# Side-chain preferences of a nanobody against a RelE/ParE family toxin

The target is a bacterial RelE/ParE family toxin from a type II toxin-antitoxin system.

Target sequence: MPLNYLKSYDRLFRKLTSPQQENAVKAIDALIEFINTGKKPQGLGLKKVRSDYWEIRLSVKNRIIFEFKSDIINFAFVGSHNEVKKFLKGKD

Starting nanobody, numbered sequentially along its chain: QLQLVESGGGLVQAGGSLRLSCTASGSTGTMGWFRQGPGKEREFVAVIILEMGYINYVDSVKGRFTISRDNAKNTLYLQMNSLKSEDTAVYYCAARRSVGRDKNYWGKGTRVTVSS

Structure prediction before any mutation:
């Protein structure tokens, strides 16, 4: 399955602290394992949030948003619950 | 509690075909097949993630095996074609009620033996 990191994601990722960046990589790795095998690691927090948009848990406060369409994952956003809510409004 | 019952295993000659079935006692969102060969660890074979509309296979079975599902019957299938002796294993059905649930459920397995 192809993975793309959109410019919006890359910009927000670079603003994360080093520990947060490490956690984002681990969360994405957990997502890939789930998609590849159906084995879901504890704490992944995967859920559908819009027609083509899904979220996974980065931490208590932060989420990673990806679009899943045509068997391609596009990582689009990382941020707090409120920032995610604002981002998703633009996708209605 | 979700129960999984596999069937369709048996003895088959190399180059032959088998179709495995797994019936779940309730609705599921993710279902898949794993197998354990003699003296080996259990390995991934195929998965359907219904909530994402996604199917994946281990490389060694691509083009030979097809996973499918009948949602009305809560039944998962594995069509196995061009069988090889290395496909000899106990095949296990696995399921999860939804992507938001952490619990995996396992069947007891069905034995497939491929003779050369």
């Amino acid at each position: 399955m192809p993975l793309n990191y959109l410019k919006s994601y890359d910009r927000l990722f670079r603003k994360l602290t080093s520990p947060q960046q490490e956690n984002a990589v681990k969360a994405i790795d957990a997502l890939i394992e789930f998609i590849n095998t159906g084995k879901k690691p504890q704490g992944l927090g995967l859920k559908k949030v819009r027609s083509d948009y899904w979220e996974i848990r980065l931490s208590v406060k932060n989420r990673i948003i990806f679009e899943f369409k045509s068997d391609i994952i596009n990582f689009a956003f990382v941020g707090s619950h409120n920032e995610v809510k604002k981002f998703l409004k633009g996708k209605d | 509690q979700l129960q999984l019952v596999e069937s369709g295993g048996g003895l088959v000659q190399a180059g032959g075909s088998l179709r495995l079935s797994c019936t779940a006692s309730g609705s599921t969102g993710t279902m898949g097949w794993f197998r354990q060969g003699p003296g080996k660890e259990r390995e991934f074979v195929a998965v359907i993630i219904l909530e994402m509309g996604y199917i994946n296979y281990v490389d060694s079975v691509k083009g030979r095996f097809t996973i499918s599902r009948d949602n009305a019957k809560n039944t998962l299938y594995l069509q196995m074609n061009s069988l090889k002796s290395e496909d000899t294993a106990v095949y296990y059905c696995a399921a999860r009620r939804s992507v938001g649930r952490d619990k995996n459920y396992w069947g007891k397995g069905t034995r497939v033996t491929v003779s050369s």

All structures and binding effects described here come from computation rather than measurement.

## The nonpolar patch and neighbouring K40

With I49V, the binder appears to bind the target less tightly in the prediction. Binder I49 rests against F34 and I35 on a target helix. Valine is one carbon smaller and may fall short of this nonpolar surface, although the variant cannot be placed reliably. The starting design remains the running best.

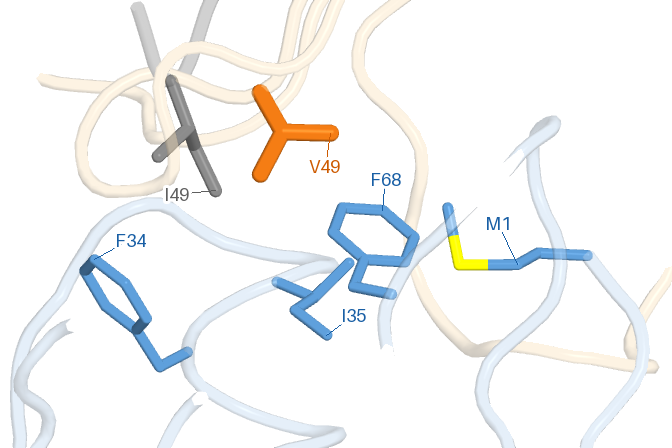
I49V is shown with the old side chain in gray, the new one in orange, and target M1, F34, I35 and F68 in blue. These views use one predicted model apiece and draw its polar contacts as dashes; some don't hold up in repeat predictions, and the text doesn't count them.

D102I is predicted to disfavor complex formation. Binder D102 forms a salt bridge with target K40, which uncharged isoleucine cannot maintain. The variant's binding geometry is uncertain, but losing that charge pair is a plausible cause.

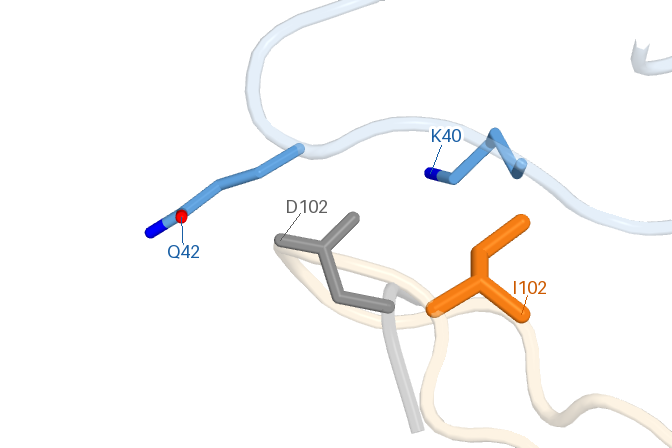
D102I is overlaid on the earlier pose beside target K40 and Q42.

For E51Y, the predicted outcome is a loss of affinity. Binder E51 only grazes target W54, and no dependable model shows where tyrosine would lie, so the contacts leave this result unexplained.

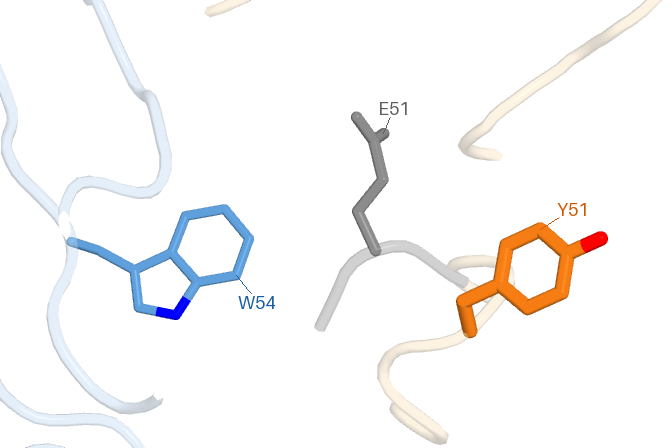
E51Y is overlaid on the earlier pose near target W54.

Under I49L, computed affinity goes down. Leucine matches isoleucine in size but branches farther from the backbone. The modelled complex is unreliable, yet the result suggests that shape matters alongside hydrophobicity against target F34 and I35.

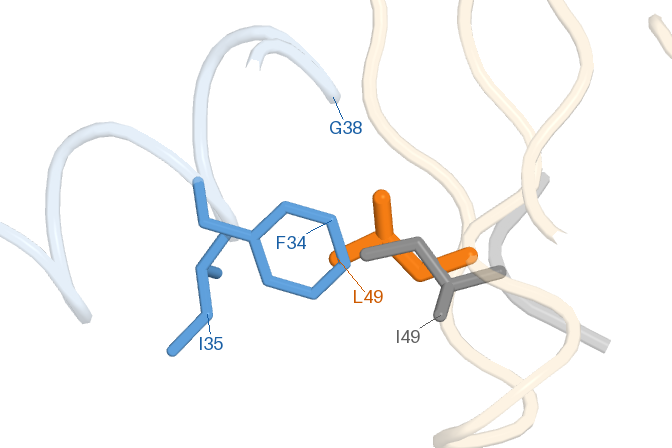
I49L is shown with target F34, I35 and G38.

The M52I mutant is expected to bind less avidly than the running best. Binder M52 lies against target I35 and the aromatic strand residues W54, F66 and F68. Isoleucine yields no convincing arrangement, perhaps because its shorter, branched side chain cannot follow methionine's flexible path.

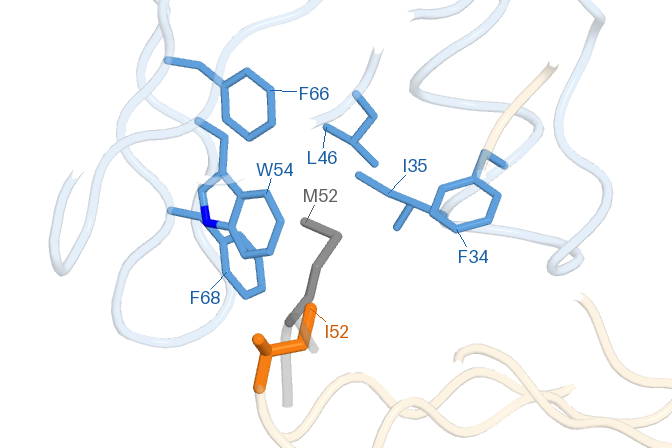
M52I is overlaid on the earlier pose among target I35, W54, F66 and F68.

The V99R variant is predicted to bind less tightly than the running best. Binder V99 touches target F34 and L46 and makes a backbone hydrogen bond to K40. Arginine's placement is unresolved, but a long, charged side chain probably suits these nonpolar neighbours poorly. The starting design still stands.

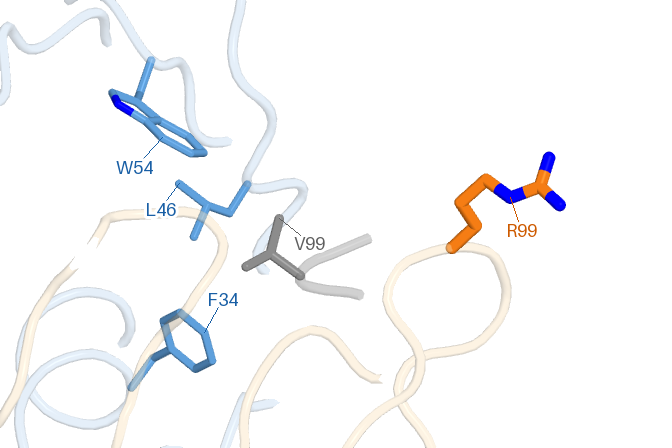
V99R is overlaid on the earlier pose beside target F34, L46 and W54.

## The lysine loop and the aromatic cluster

With N104M, the modelled binder appears to hold the target more tightly. Binder N104 has no persistent target contact, whereas methionine lies against target K39. Lysine carries a hydrocarbon stem below its charge, which may offer methionine a useful nonpolar surface. This design becomes the running best.

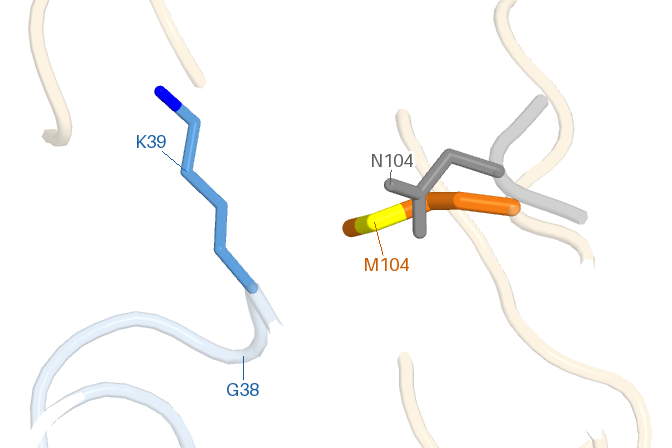
N104M is shown with target G38 and K39.

I49A is predicted to disfavor complex formation strongly. Alanine removes most of the side chain that meets target F34 and I35, and no trustworthy complex emerges. Together with the milder loss for valine, this suggests that the position needs enough bulk to reach the helix.

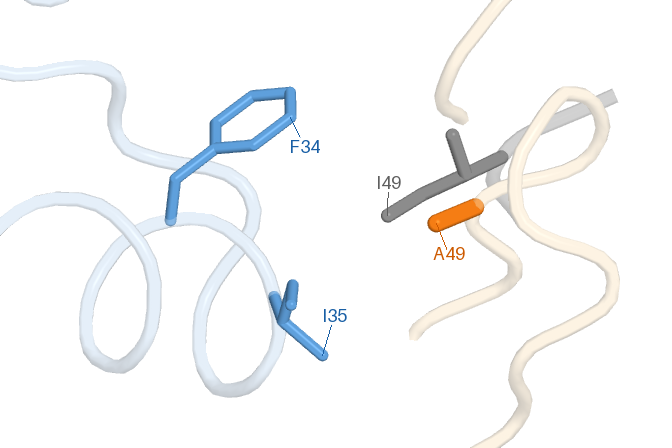
I49A is shown beside target F34 and I35.

For R101D, the predicted outcome is a gain of affinity. Binder residue 101 makes a backbone hydrogen bond to target K40 both before and after, so direct contacts do not explain the gain. Replacing a positive charge with a negative one near target K39 and K40 may improve the electrostatics. The change is carried forward alongside N104M.

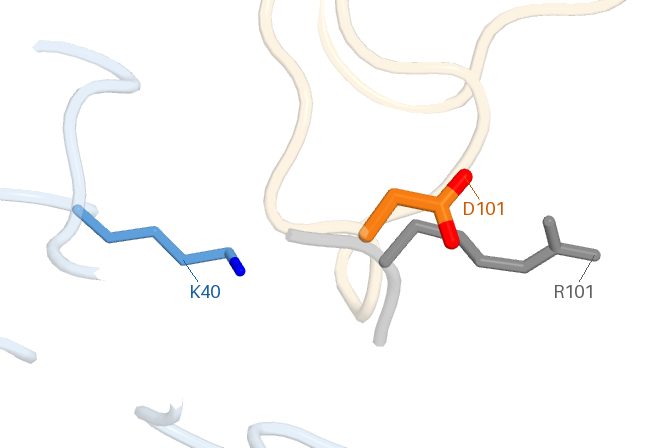
R101D is shown with target K40.

Under M52W, predicted affinity falls. Tryptophan still touches target I35, W54, F66 and F68, but neighbouring contacts shift. Binder E51 gains a salt bridge with target K48 and contact with W54, while binder Y54 gains a hydrogen bond to target N36. However, binder I49 loses target F34, and binder Y54 no longer rests on target F68 and D71. The bulky ring may disturb more useful packing than the new contacts repay.

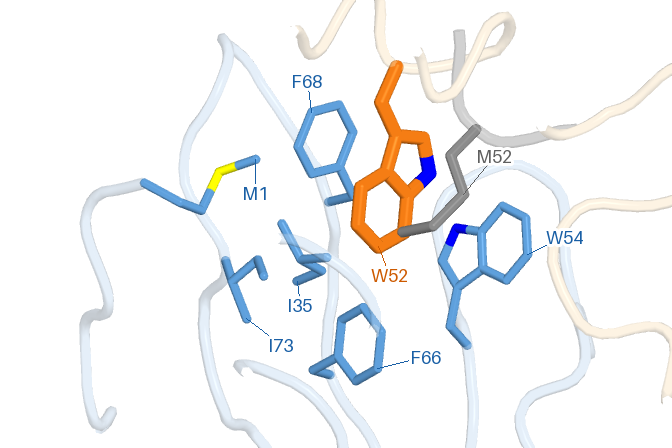
M52W is shown among target I35, W54, F66 and F68.

The M52F mutant is expected to bind far less avidly than the running best. Methionine's partners on the target are mostly aromatic, yet phenylalanine gives no well-defined complex. A rigid ring probably fits this space poorly, however compatible its chemistry.

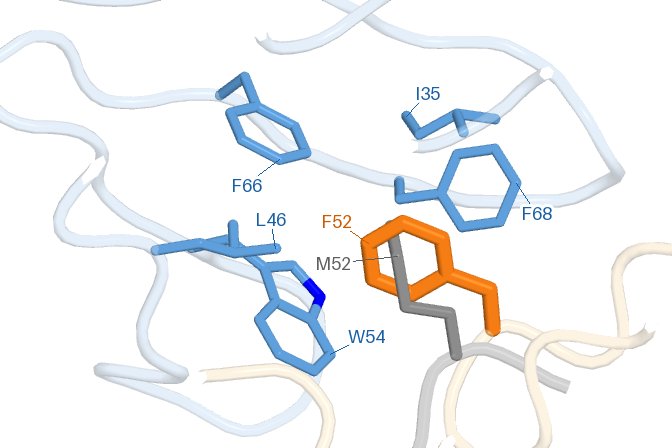
M52F is shown with target I35, L46, W54, F66 and F68.

The M52I variant, now built on N104M and R101D, is predicted to bind far less tightly than the running best. Its placement is again uncertain. Those changes do not appear to relax the preference for methionine against target I35 and the aromatic cluster, and M52 stays.

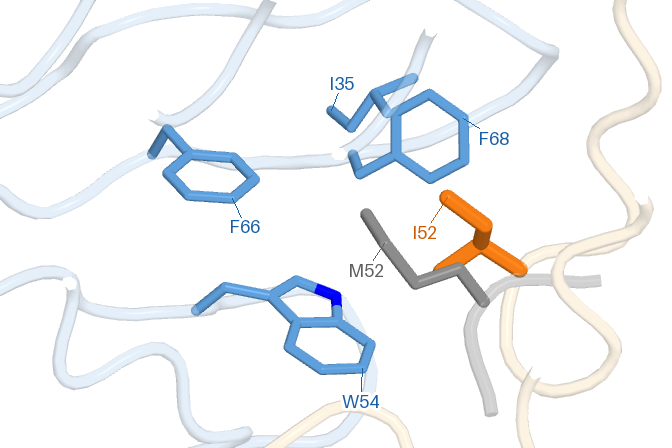
M52I is shown beside target I35, W54, F66 and F68.

With R96E, the binder appears in the prediction to bind much less tightly. Binder R96 lies against target K40 despite their like charges, and hydrogen-bonds to the backbone of target G38. Glutamate would remove the repulsion, but it is shorter and cannot donate that bond. The variant has no reliable structure, so the importance of arginine's reach and bonding remains an inference.

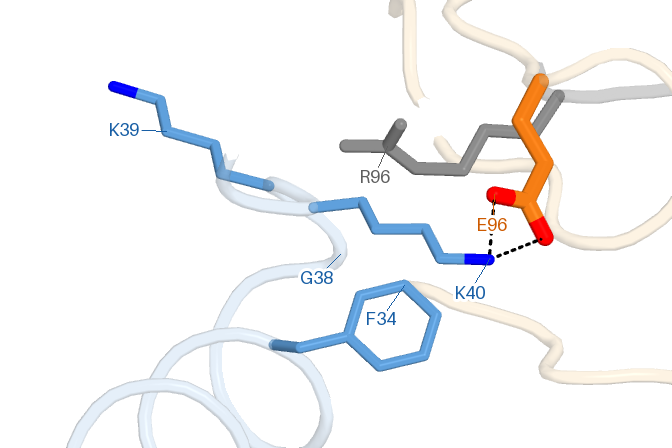
R96E is shown with target F34, G38, K39 and K40.

D101E is predicted to leave complex formation essentially unaffected. The backbone hydrogen bond to target K40 persists, as does the negative charge, consistent with charge mattering more than length here. The running best keeps D101.

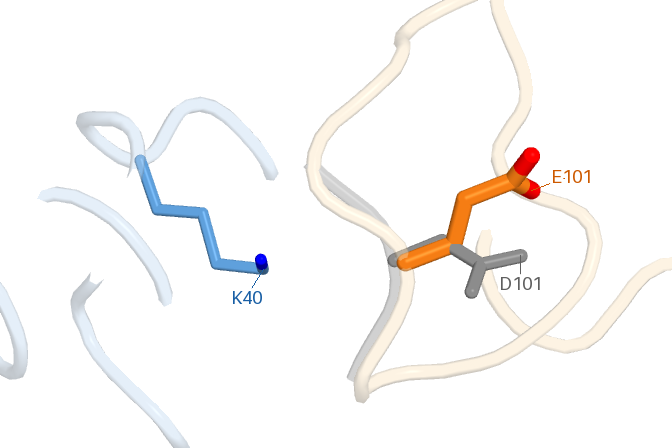
D101E is shown next to target K40.

## Along the target helix

For T30N, the predicted outcome is a large loss of affinity. Binder T30 brushes target F34 and G38, while asparagine keeps only the faint F34 contact. Elsewhere, binder D102 loses its contact with target Q42 and its hydrogen bond to the G43 backbone. A more polar side chain may suit this spot poorly and unsettle other parts of the interface.

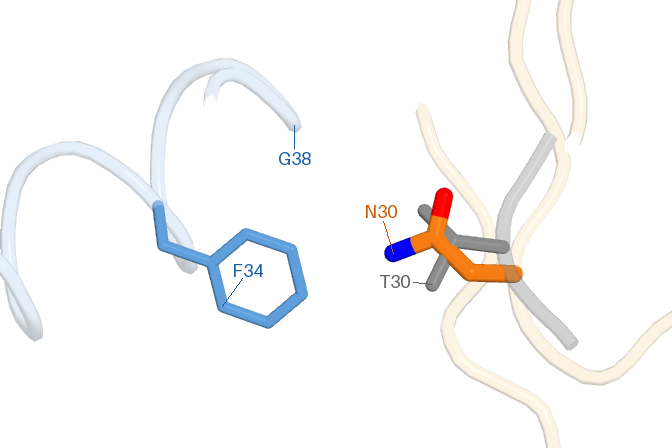
T30N is shown with target F34 and G38.

Under T30L, computed affinity goes up. Leucine settles against target F34 and G38, which threonine only skims, suggesting that a larger nonpolar group fills the gap. The gain comes even though binder F44 loses contact with target N36, and binder I49 with target F34. T30L joins the running best.

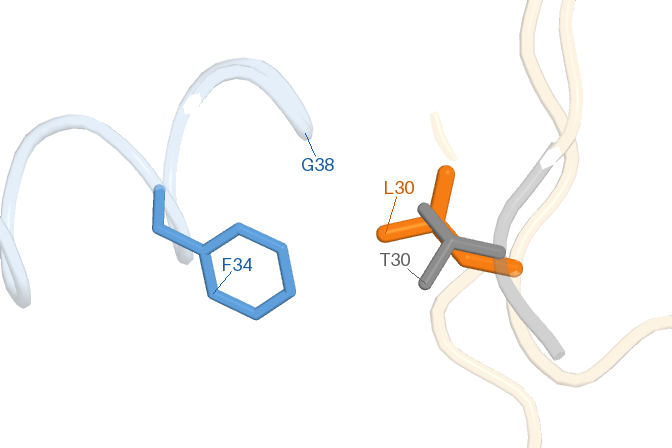
T30L is shown beside target F34 and G38.

The Y54H mutant is expected to bind more avidly than the running best. Binder Y54 touches target M1, I35, F68 and D71. Histidine gives up M1, stays against I35 and F68, and forms hydrogen bonds to D71 and the I35 backbone. Its compact ring, with two nitrogens, seems well matched to this partly polar site. Binder I49 also regains target F34, and binder M104 reaches target G38. The change is kept.

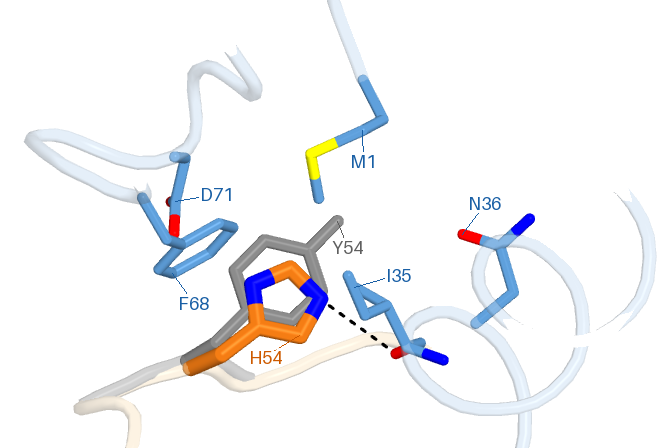
Y54H is shown among target M1, I35, N36, F68 and D71.

The N56Y variant is predicted to bind far less tightly than the running best. Binder N56 touches target N36 and hydrogen-bonds to its backbone. Tyrosine retains the contact without the bond, and binder D102 loses its bond to the target G43 backbone. Extra bulk apparently cannot replace these polar interactions.

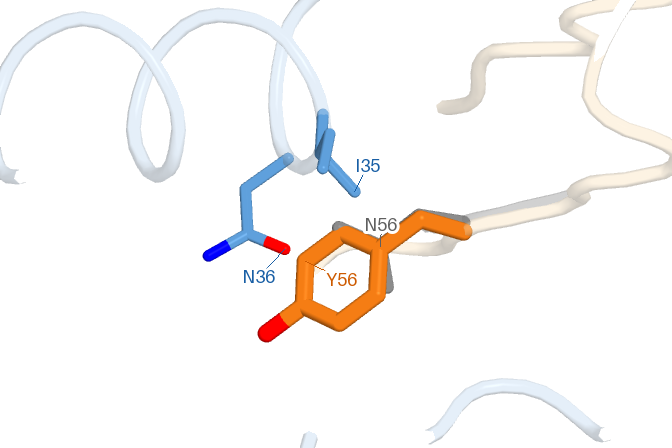
N56Y is shown with target I35 and N36.

With V99G, the modelled binder appears to bind much less tightly. In the running best, V99 sits against target F34, L46 and W54, whereas glycine makes no lasting contact. The hydrogen bonds from binder D101 to target K40 and from binder D102 to target G43 also disappear. Binder E51 and H54 gain contacts with target W54 and M1, respectively, and the charge of binder R96 is no longer close to target K40, but these shifts do not compensate. Valine probably both covers the patch and steadies its own loop.

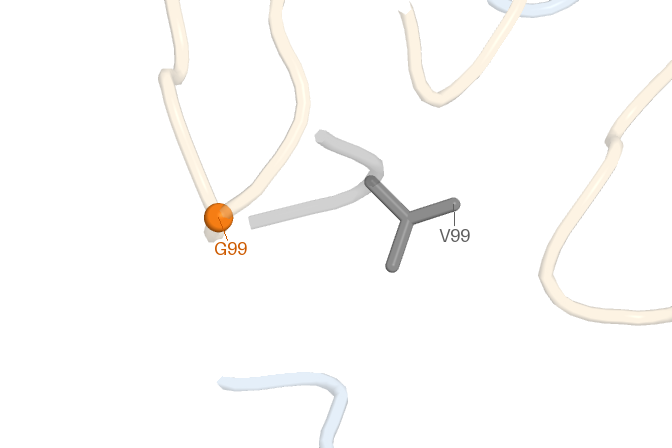
V99G is shown with the old binder overlaid on the new pose.

## The interface as a whole

The best design overall combines T30L, Y54H, R101D and N104M. It is predicted to bind far better than the starting nanobody, and its interface is modelled with confidence.

Final sequence: QLQLVESGGGLVQAGGSLRLSCTASGSTGLMGWFRQGPGKEREFVAVIILEMGHINYVDSVKGRFTISRDNAKNTLYLQMNSLKSEDTAVYYCAARRSVGDDKMYWGKGTRVTVSS

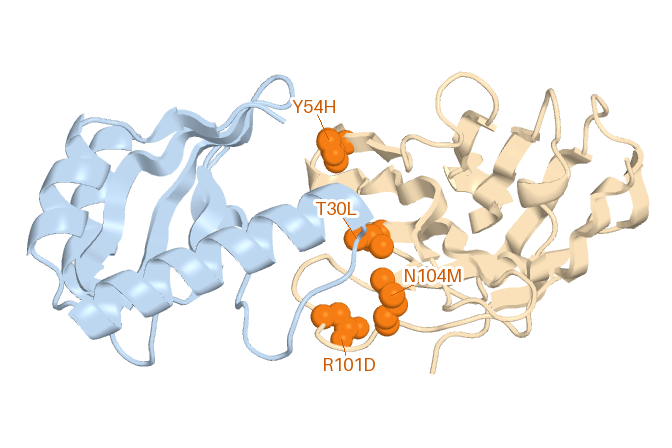
The final complex shows the target in pale blue and the binder in pale orange, with side chains that differ from the start as orange spheres.

The predictions favor closely fitted nonpolar side chains over target F34, I35 and the adjoining aromatic cluster. On the binder, these are leucine at 30, isoleucine at 49, flexible methionine at 52 and valine at 99. Beside them, compact hydrogen-bonding residues are preferred, with binder H54 engaging target I35 and D71, and binder N56 engaging target N36.

Along the target loop from G38 to G43, the predictions favor binder R96 for its bond to the target backbone, an acidic residue at 101, D102 paired with target K40, and M104 against target K39. Binder F34 also touches target K39, and binder F44 and V47 touch target T37, although their preferences are untested.

The changes to avoid, on these predictions, are shrinking or rebranching binder I49, placing rings or branches at 52, putting asparagine at 30 or tyrosine at 51 or 56, removing the acid at 102, and replacing V99 with glycine or arginine. Negative charge near the target lysines is favored only selectively: it appears to help at 101, where the contact runs through the binder's backbone, but not at 96, where arginine's side chain seems to be needed.